# Editing a minibinder against a TfoX N-terminal domain-containing protein

The target is a TfoX N-terminal domain-containing protein: MTDTPQLTDGPEPAEVPDPAGRYQEIAAELAPHGATPAQMFGMPCLKDANGKAFLGLHRGELVCRLGRDTPAFAEALHLPDAHLFDPAGGRPMKDWVCLPAGSAGHWDNFAEAAFRSPR

The starting design is a 76-residue minibinder: SQAEDFVDFLLEEDDEPLSYEIMKKMMGEYIEEVLKELLKKGKLKRPSSKEEIEKIKKREVGEVWKLYLRKFRERQ

The two are predicted to dock like this:
Amino acid sequence: MTDTPQLTDGPEPAEVPDPAGRYQEIAAELAPHGATPAQMFGMPCLKDANGKAFLGLHRGELVCRLGRDTPAFAEALHLPDAHLFDPAGGRPMKDWVCLPAGSAGHWDNFAEAAFRSPR
Amino acid sequence: SQAEDFVDFLLEEDDEPLSYEIMKKMMGEYIEEVLKELLKKGKLKRPSSKEEIEKIKKREVGEVWKLYLRKFRERQ
């Protein structure tokens, strides 16, 4: 009983799982900086100023091109159930980390890291 | 195009080439979007049989595979 029920509104509603909504918020935040929406594999994604995909939403999980040798990549893999993006099931994309919706509070940090990741 | 974007995504893994079967698995949802687009634009008649749909899918997979191989070799 450490967290008494809140009868007043807070800044964010508690525990509303909405991965697509969270992704769209991130996409909107990055759009003024040059991230443009696109589709890849029927998957919504964002492309950087060079037209290269760096972020996407796959089955309710955020997929981020962080680059296998970056600190952000290592940090992302420590999150719960994080794993390499493996859409074919046996050949993971080595620069891409998949973050489940349980880590959605961290998605904006890693989306920004992916957007700035060197190619 | 979506095919070029998909191939550019695949080419980020440049340690070794993908197999045809792995690329085909990754294309599953892409092929469905291509079929929908062709139907909407009137560039494809409504398919009347599963055999016709499978022929179209096989052709599209083959074209993307040729594009992948060509671009992979150009990056060598």

All structures and effects on binding described here are computed predictions, not laboratory measurements.

## 1. E4D and P17G

The binder's Glu4, in helix 1, has no stable contact with the target, while Pro17, near the start of helix 2, grazes the target's Arg91. With both replaced, predicted affinity rises sharply, and this mutant becomes the parent.

Asp4 and Gly17 touch no more than their predecessors did, and the binder even loses Asp15's salt bridge to target Lys94 and Glu16's backbone hydrogen bond to target Arg91. Contacts do not explain the gain. Flexible glycine may let the helices settle better, but neither edit is tested alone.

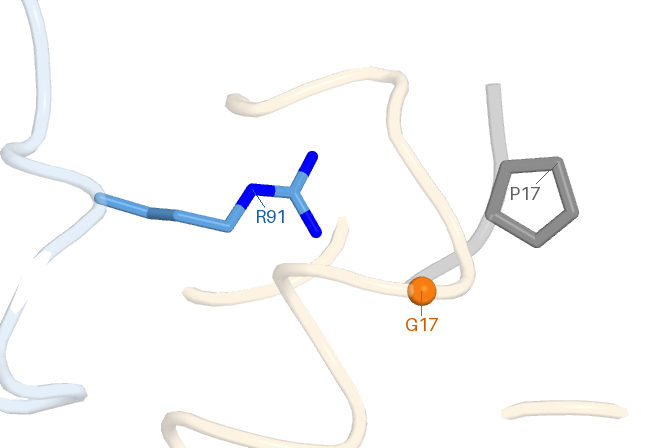
P17G beside target Arg91, with the old binder laid onto the new pose; old side chains are gray, new ones orange and target residues blue. Here and below, any dashes link polar atoms that lie close in one sampled model; only those that persist from model to model count as bonds in the text.

## 2. D5N and I22V

In the parent, Asp5 on helix 1 forms a salt bridge with target Lys47, and Ile22 on helix 2 rests against target Pro87 and Met93. The mutant comes out behind in the prediction, so the parent stays.

Asn5 hydrogen bonds to Lys47 and the backbone of target Gln39, and also touches target Met40. The shorter Val22 loses isoleucine's partners and only brushes target Ala88 and Arg91. That lost hydrophobic contact seems the likelier cost.

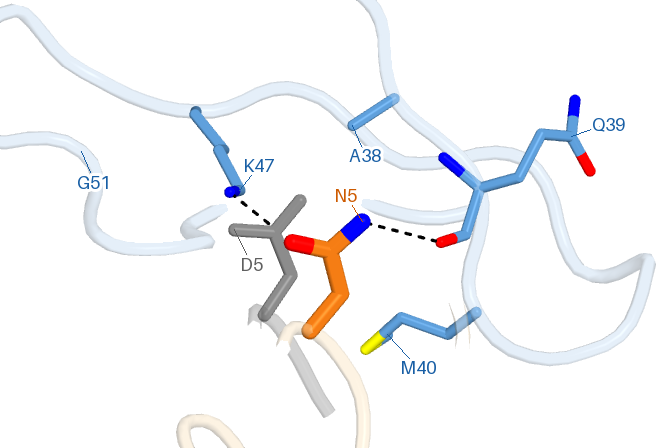
D5N with target Gln39, Met40 and Lys47.

## 3. F6Y and R75Y

Phe6, on the binder's first helix, lies against target Met40 and Phe41. Arg75, on its third, sits near the like-charged target Lys52. Making both tyrosine is expected to reduce affinity greatly.

Tyr6 keeps the same neighbors, and Tyr75 removes the repulsion without finding a partner, so the contacts offer no clear cause. One possibility is that a hydroxyl is costly to bury at position 6.

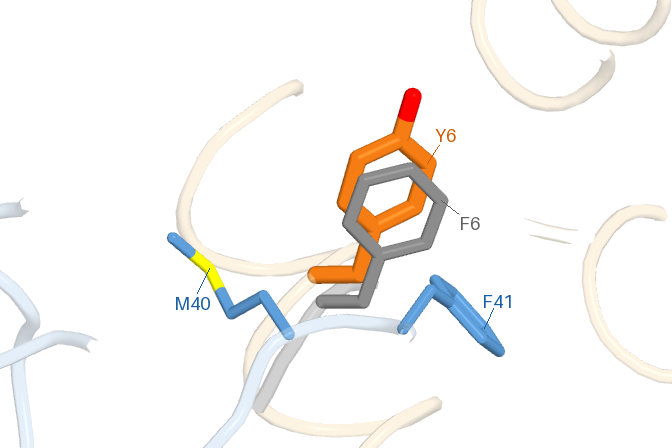
F6Y with target Met40 and Phe41.

## 4. D5W and F6M

These edits replace neighbors on helix 1: Asp5, which pairs with target Lys47, and Phe6, which covers target Met40 and Phe41. The predicted effect is strongly negative.

Trp5 spreads across the target's Ala38, Gln39, Met40, Cys45 and Lys47, but cannot form the salt bridge. Met6 holds on to Phe41 and loses Met40. A wider footprint apparently does not make up for losing a polar partner and an aromatic ring together.

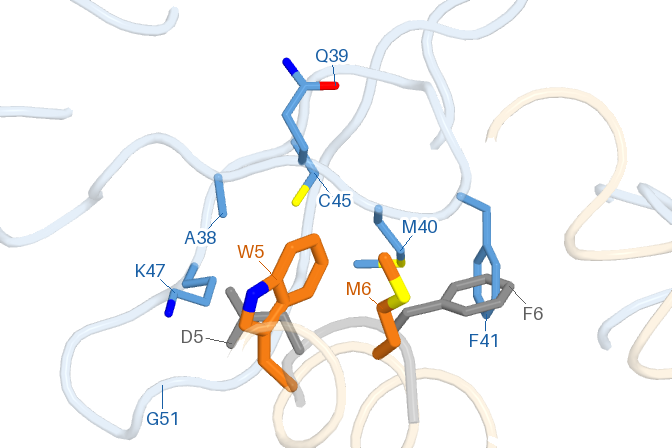
D5W and F6M with target residues including Met40, Phe41 and Lys47.

## 5. G17W and L18W

Early in helix 2, Gly17 skims the target's Arg91 and Leu18 leans on it. When both become tryptophan, predicted affinity falls steeply.

The binder can no longer be placed reliably on the target, so there are no new contacts to interpret. Adjacent bulky rings may crowd this corner or distort the start of the helix.

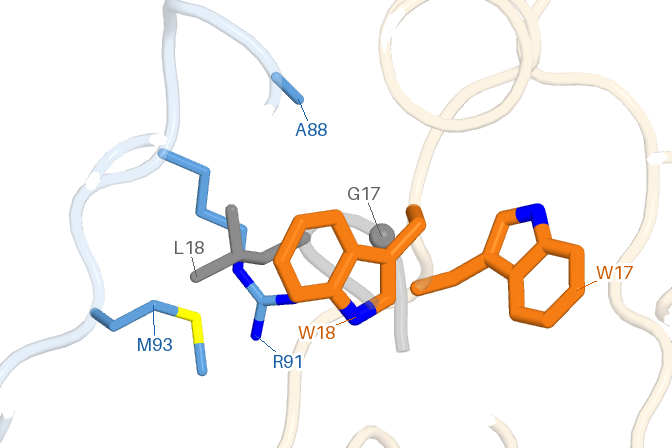
G17W and L18W with target Ala88, Arg91 and Met93.

## 6. L18Y and M26V

Both edits lie on helix 2, where Leu18 meets target Arg91 and Met26 reaches target Met43 and Pro87. Together they are expected to reduce affinity.

Tyr18 still lies against Arg91. Val26 keeps Pro87 and picks up target Ala88, but loses Met43. Valine's short reach and weaker preference for helices could explain the decline, though the tyrosine may contribute.

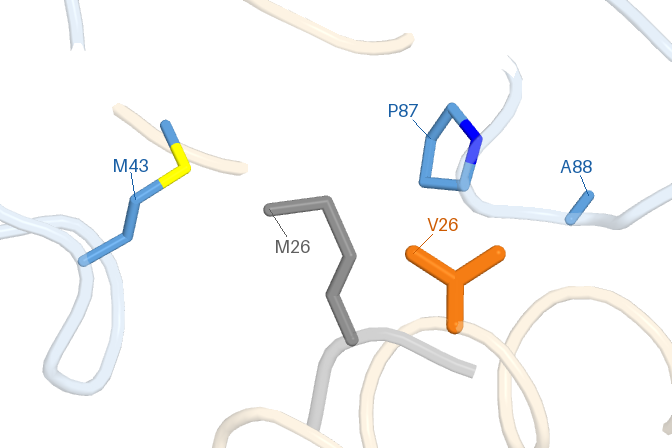
M26V with target Met43, Pro87 and Ala88.

## 7. F6V and E13F

This mutant takes the ring from binder Phe6, which contacts target Met40 and Phe41, and puts one in place of Glu13, which touches target Met93 farther along helix 1. It comes out far behind in the prediction.

No dependable binding pose emerges. Valine is plausibly too small to cover the hydrophobic patch, but the edit at position 13 could be damaging too.

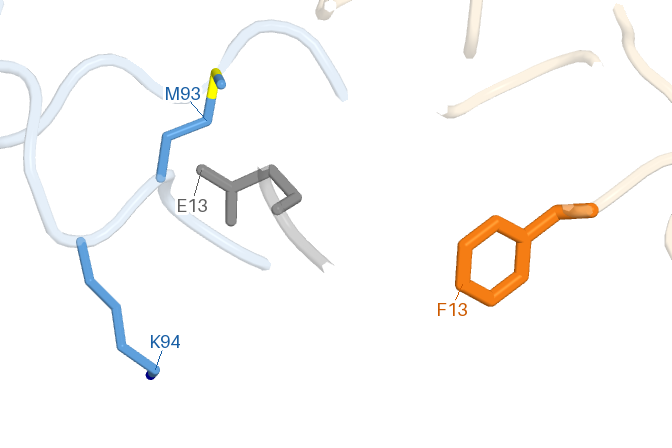
E13F with target Met93 and Lys94, the mutant laid onto the parent's pose.

## 8. K41E and R59K

Neither the binder's Lys41, in helix 2, nor its Arg59, in helix 3, has a lasting contact with the target. After these edits, predicted affinity is essentially unchanged, and the parent is kept.

The new side chains also stay off the interface, probably why even a charge reversal is tolerated. Elsewhere, binder Glu12 and Glu13 gain hydrogen bonds, while a salt bridge from binder Asp15 to target Arg91 disappears. That bridge therefore looks replaceable.

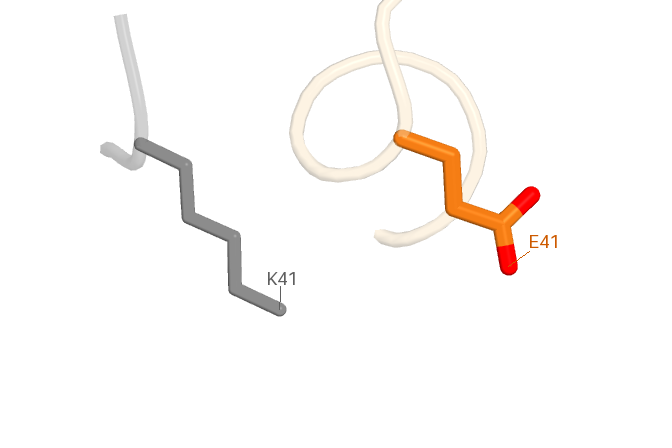
K41E, with the old binder laid onto the new pose and no target residue near enough to draw.

## 9. E13F and R75M

Binder Glu13, in contact with target Met93, again becomes phenylalanine, and Arg75, near target Lys52, becomes methionine. Predicted affinity falls by a wide margin.

Phe13 touches only Met93, Met75 finds no stable partner, and binder Leu18 slips off target Arg91. Both mutants carrying E13F fare badly, which suggests that this site beside target Lys94 prefers an acidic side chain, although the edit is never isolated.

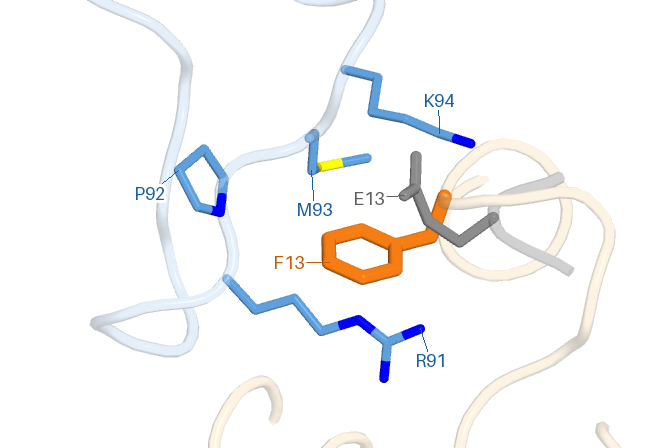
E13F with target Arg91, Pro92, Met93 and Lys94.

## 10. Q2F and G17Y

At the tip of helix 1, Gln2 touches target Gln39 and hydrogen bonds to the backbone of target Phe41. Binder Gly17 has only a glancing contact with target Arg91. The predicted effect of making both aromatic is large and negative.

The modelled pose becomes uncertain. Phenylalanine's side chain cannot make glutamine's hydrogen bonds, and a large residue at position 17 again accompanies a poor result. Either could be responsible.

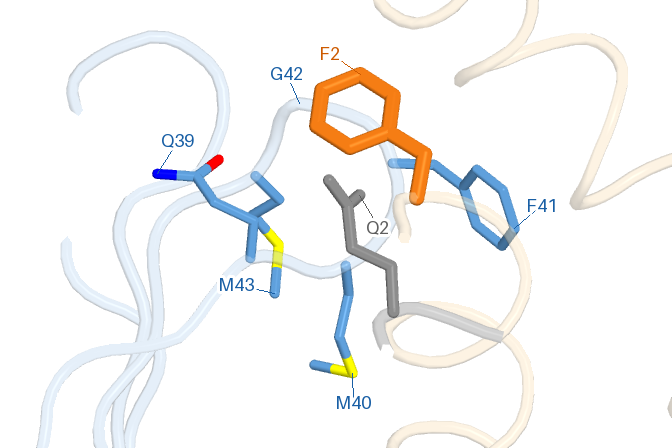
Q2F with target Gln39 through Met43, the mutant laid onto the parent's pose.

## 11. A3G and E29L

Ala3 on helix 1 lightly touches target Phe41. Glu29 on helix 2 hydrogen bonds to target His58 and forms a salt bridge with target Arg59. In the prediction, this mutant comes out a long way behind.

Gly3 keeps the faint contact, while Leu29 gives up both polar interactions and settles against target Pro87. Losing the charge pair is a likely cause, and glycine may also loosen helix 1.

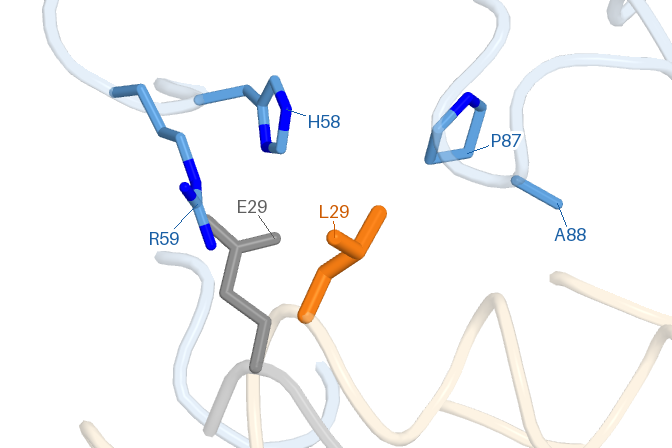
E29L with target His58, Arg59, Pro87 and Ala88.

## 12. Y30W and R75Y

Tyr30 on helix 2 sits over target Phe41 and Gly42, and binder Arg75 is close to target Lys52. This pair of edits is expected to reduce affinity substantially.

Trp30 reaches the target's Met40, Phe41, Met43, His58 and Phe85, with a hydrogen bond to His58. Tyr75 has no steady partner, and binder Leu18 loses target Arg91. The larger ring may shift helix 2 out of place, but every mutant that replaces Arg75 does badly, so that edit is also suspect.

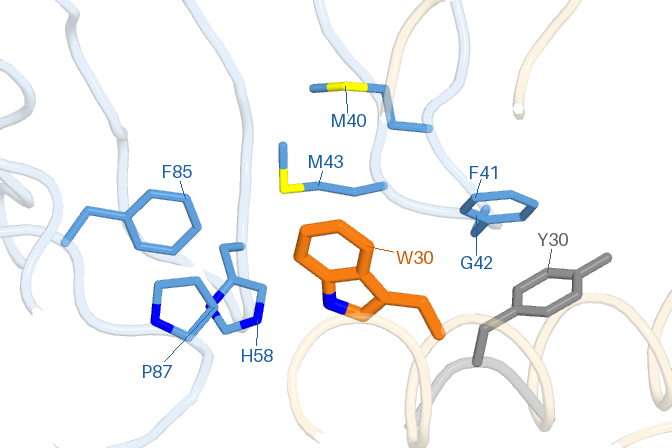
Y30W with target residues including Phe41, Met43, His58 and Phe85.

## 13. E33R and E60P

Glu33 in helix 2 and Glu60 in helix 3 make no consistent contact with the target. With arginine and proline in their places, predicted affinity falls heavily.

The prediction cannot settle on a pose. Proline may disrupt helix 3, and Arg33 would bring positive charge toward the target's Arg59. Positions without direct contacts can apparently still matter.

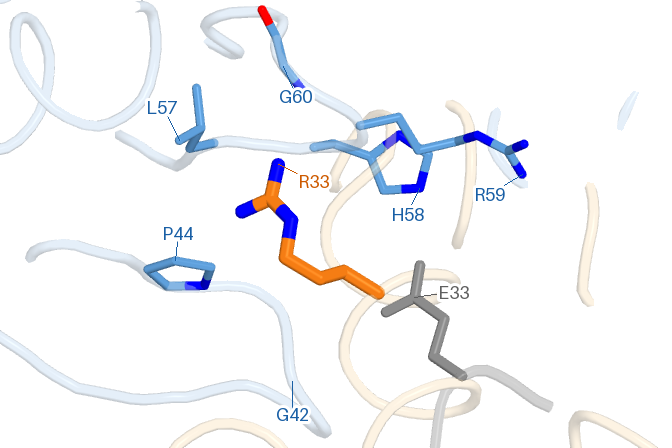
E33R with target residues including His58 and Arg59, the mutant laid onto the parent's pose.

## 14. A3Y and Y30M

Both binder positions border the target's Phe41: Ala3 just reaches it, and Tyr30 covers it along with target Gly42. The predicted effect is negative.

Tyr3 now makes fuller contact with Phe41, while Met30 keeps Phe41 but loses Gly42. With tryptophan also faring poorly at position 30, tyrosine may offer the better size and shape there, though both comparisons include a second edit.

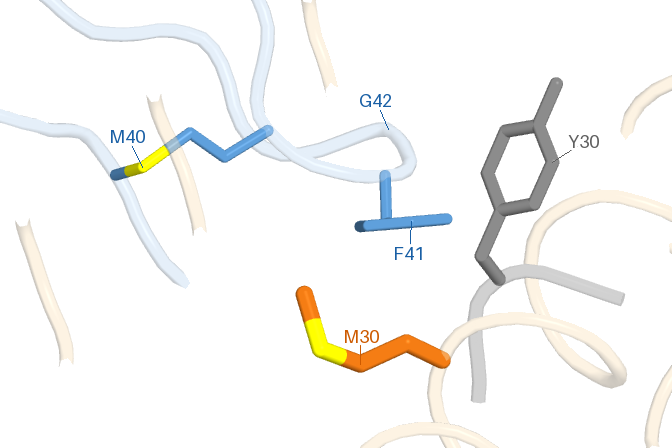
Y30M with target Met40, Phe41 and Gly42.

## 15. G17P and E29Q

Binder Gly17, at the edge of target Arg91, reverts to proline, and Glu29, the partner of target His58 and Arg59, loses its charge. The mutant comes out far behind the parent in the prediction.

Gln29 retains only a faint contact with Arg59. Pro17 still grazes Arg91, and the starting design's bonds from binder Asp15 to target Lys94 and binder Glu16 to Arg91 return. This suggests that position 17 shapes the neighboring loop. The proline, the lost salt bridge or both may account for the drop.

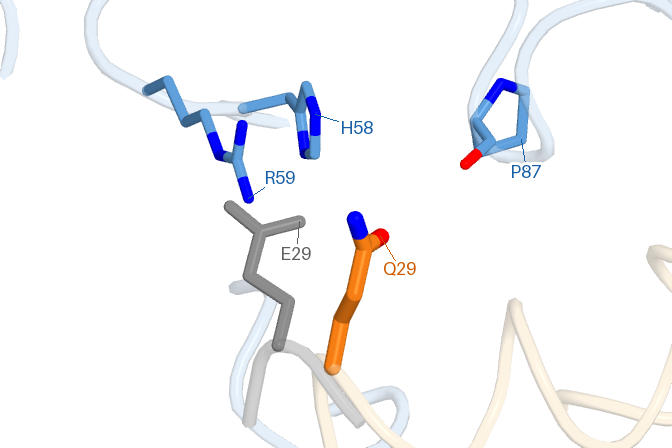
E29Q with target His58, Arg59 and Pro87.

## 16. D5N and Y30D

Binder Asp5, paired with target Lys47, becomes neutral, while Tyr30, lying on target Phe41 and Gly42, becomes acidic. These edits are expected to reduce affinity severely.

The resulting pose is too uncertain to read. Y30D is the likelier cause, since it puts a short, charged group where a broad ring covered nonpolar surface.

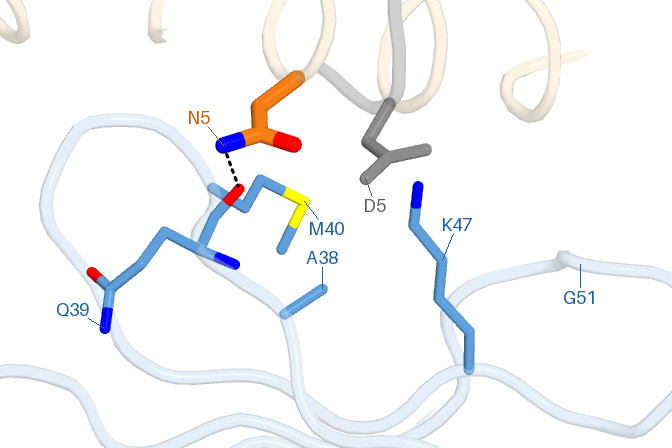
D5N with target Ala38, Gln39, Met40, Lys47 and Gly51.

## 17. Q2E and D5N

Binder Gln2 contacts target Gln39 and the backbone of target Phe41, and Asp5 forms its salt bridge with target Lys47. The two edits move a negative charge one turn toward the start of helix 1. The predicted effect is strongly positive, and this mutant becomes the parent.

Glu2 keeps glutamine's interactions and also nestles against Phe41. Asn5 trades the salt bridge for hydrogen bonds to Lys47 and the Gln39 backbone, which suits an amide able to both donate and accept. Glutamate may also stabilize the helix's N-terminus. D5N appeared in two losing mutants, so the gain may come from Q2E or from the combination.

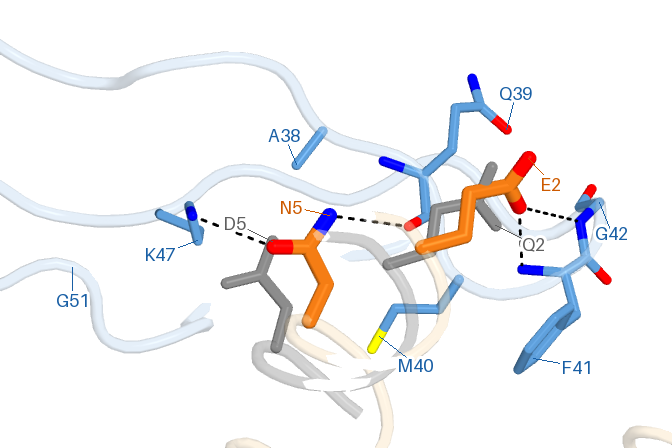
Q2E and D5N with target residues including Gln39, Phe41 and Lys47.

## 18. F9M and I22F

In the new parent, Phe9 on helix 1 sits among target Met40, Met93 and Trp96, and Ile22 contacts target Pro87 and Met93. Predicted affinity falls sharply with these replacements.

Met9 keeps the same partners, though it may fill the space less well than a ring. Phe22 moves to target Ala88 and Arg91. Both smaller and larger replacements for Ile22 thus lose Pro87 and Met93, hinting at a close fit for isoleucine.

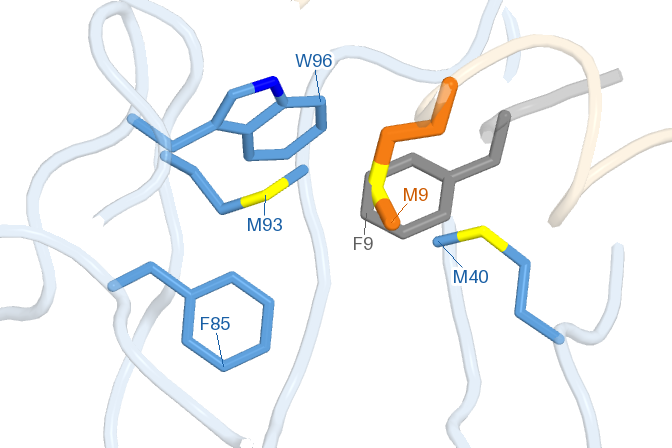
F9M with target Met40, Phe85, Met93 and Trp96.

## 19. E12F and E21W

Glu12 on helix 1 forms salt bridges with target Lys52 and Arg119, while Glu21 on helix 2 only brushes target Ala88. With both made aromatic, the mutant comes out far behind in the prediction.

No reliable pose remains. Removing the acid that pairs with those basic residues is a plausible cause, although Trp21 may add to it.

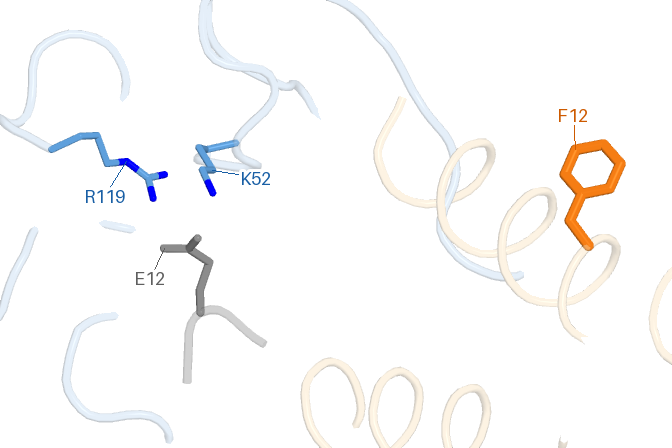
E12F with target Lys52 and Arg119, the mutant laid onto the parent's pose.

## The final design

The best design is mutant 17, carrying Q2E, E4D, D5N and P17G: SEADNFVDFLLEEDDEGLSYEIMKKMMGEYIEEVLKELLKKGKLKRPSSKEEIEKIKKREVGEVWKLYLRKFRERQ

Its interface is modelled with confidence, and it comes out far ahead of the starting design in the prediction.

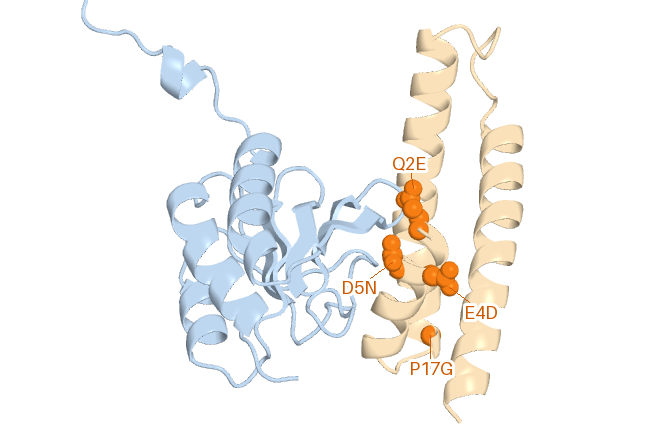
The final complex, with the target pale blue, the binder pale orange and side chains that differ from the start as orange spheres.

## What this target wants from a binder

The predictions favor a closely fitted hydrophobic center. Aromatic Phe6, Phe9 and Tyr30 on the binder cover the target's Met40, Phe41, Met93 and Trp96, with binder Met27 and Val64 also touching Phe41. The binder's medium-sized, nonpolar Leu18, Ile22 and Met26 line the target's loop from Phe85 to Met93.

Around that center, they favor matched polar groups. Binder Glu2 and Asn5 hydrogen bond to the target's backbone, and Asn5 also to its Lys47. Acidic side chains suit binder position 12, facing target Lys52 and Arg119, and position 29, facing target Arg59. Glutamate at binder position 13 and glycine at 17 also appear preferable.

Because the edits come in pairs, these preferences are inferences. The predictions generally disfavor resizing the central side chains, removing the acids at 12, 13 or 29, placing bulky rings near the start of helix 2, and introducing proline into the helices. Replacing binder Arg75 also looks risky, for reasons the contacts do not reveal. A wider footprint is not enough: the mutants with tryptophan at 5 or 30 touch more target residues from those positions, yet their predicted affinity is far lower.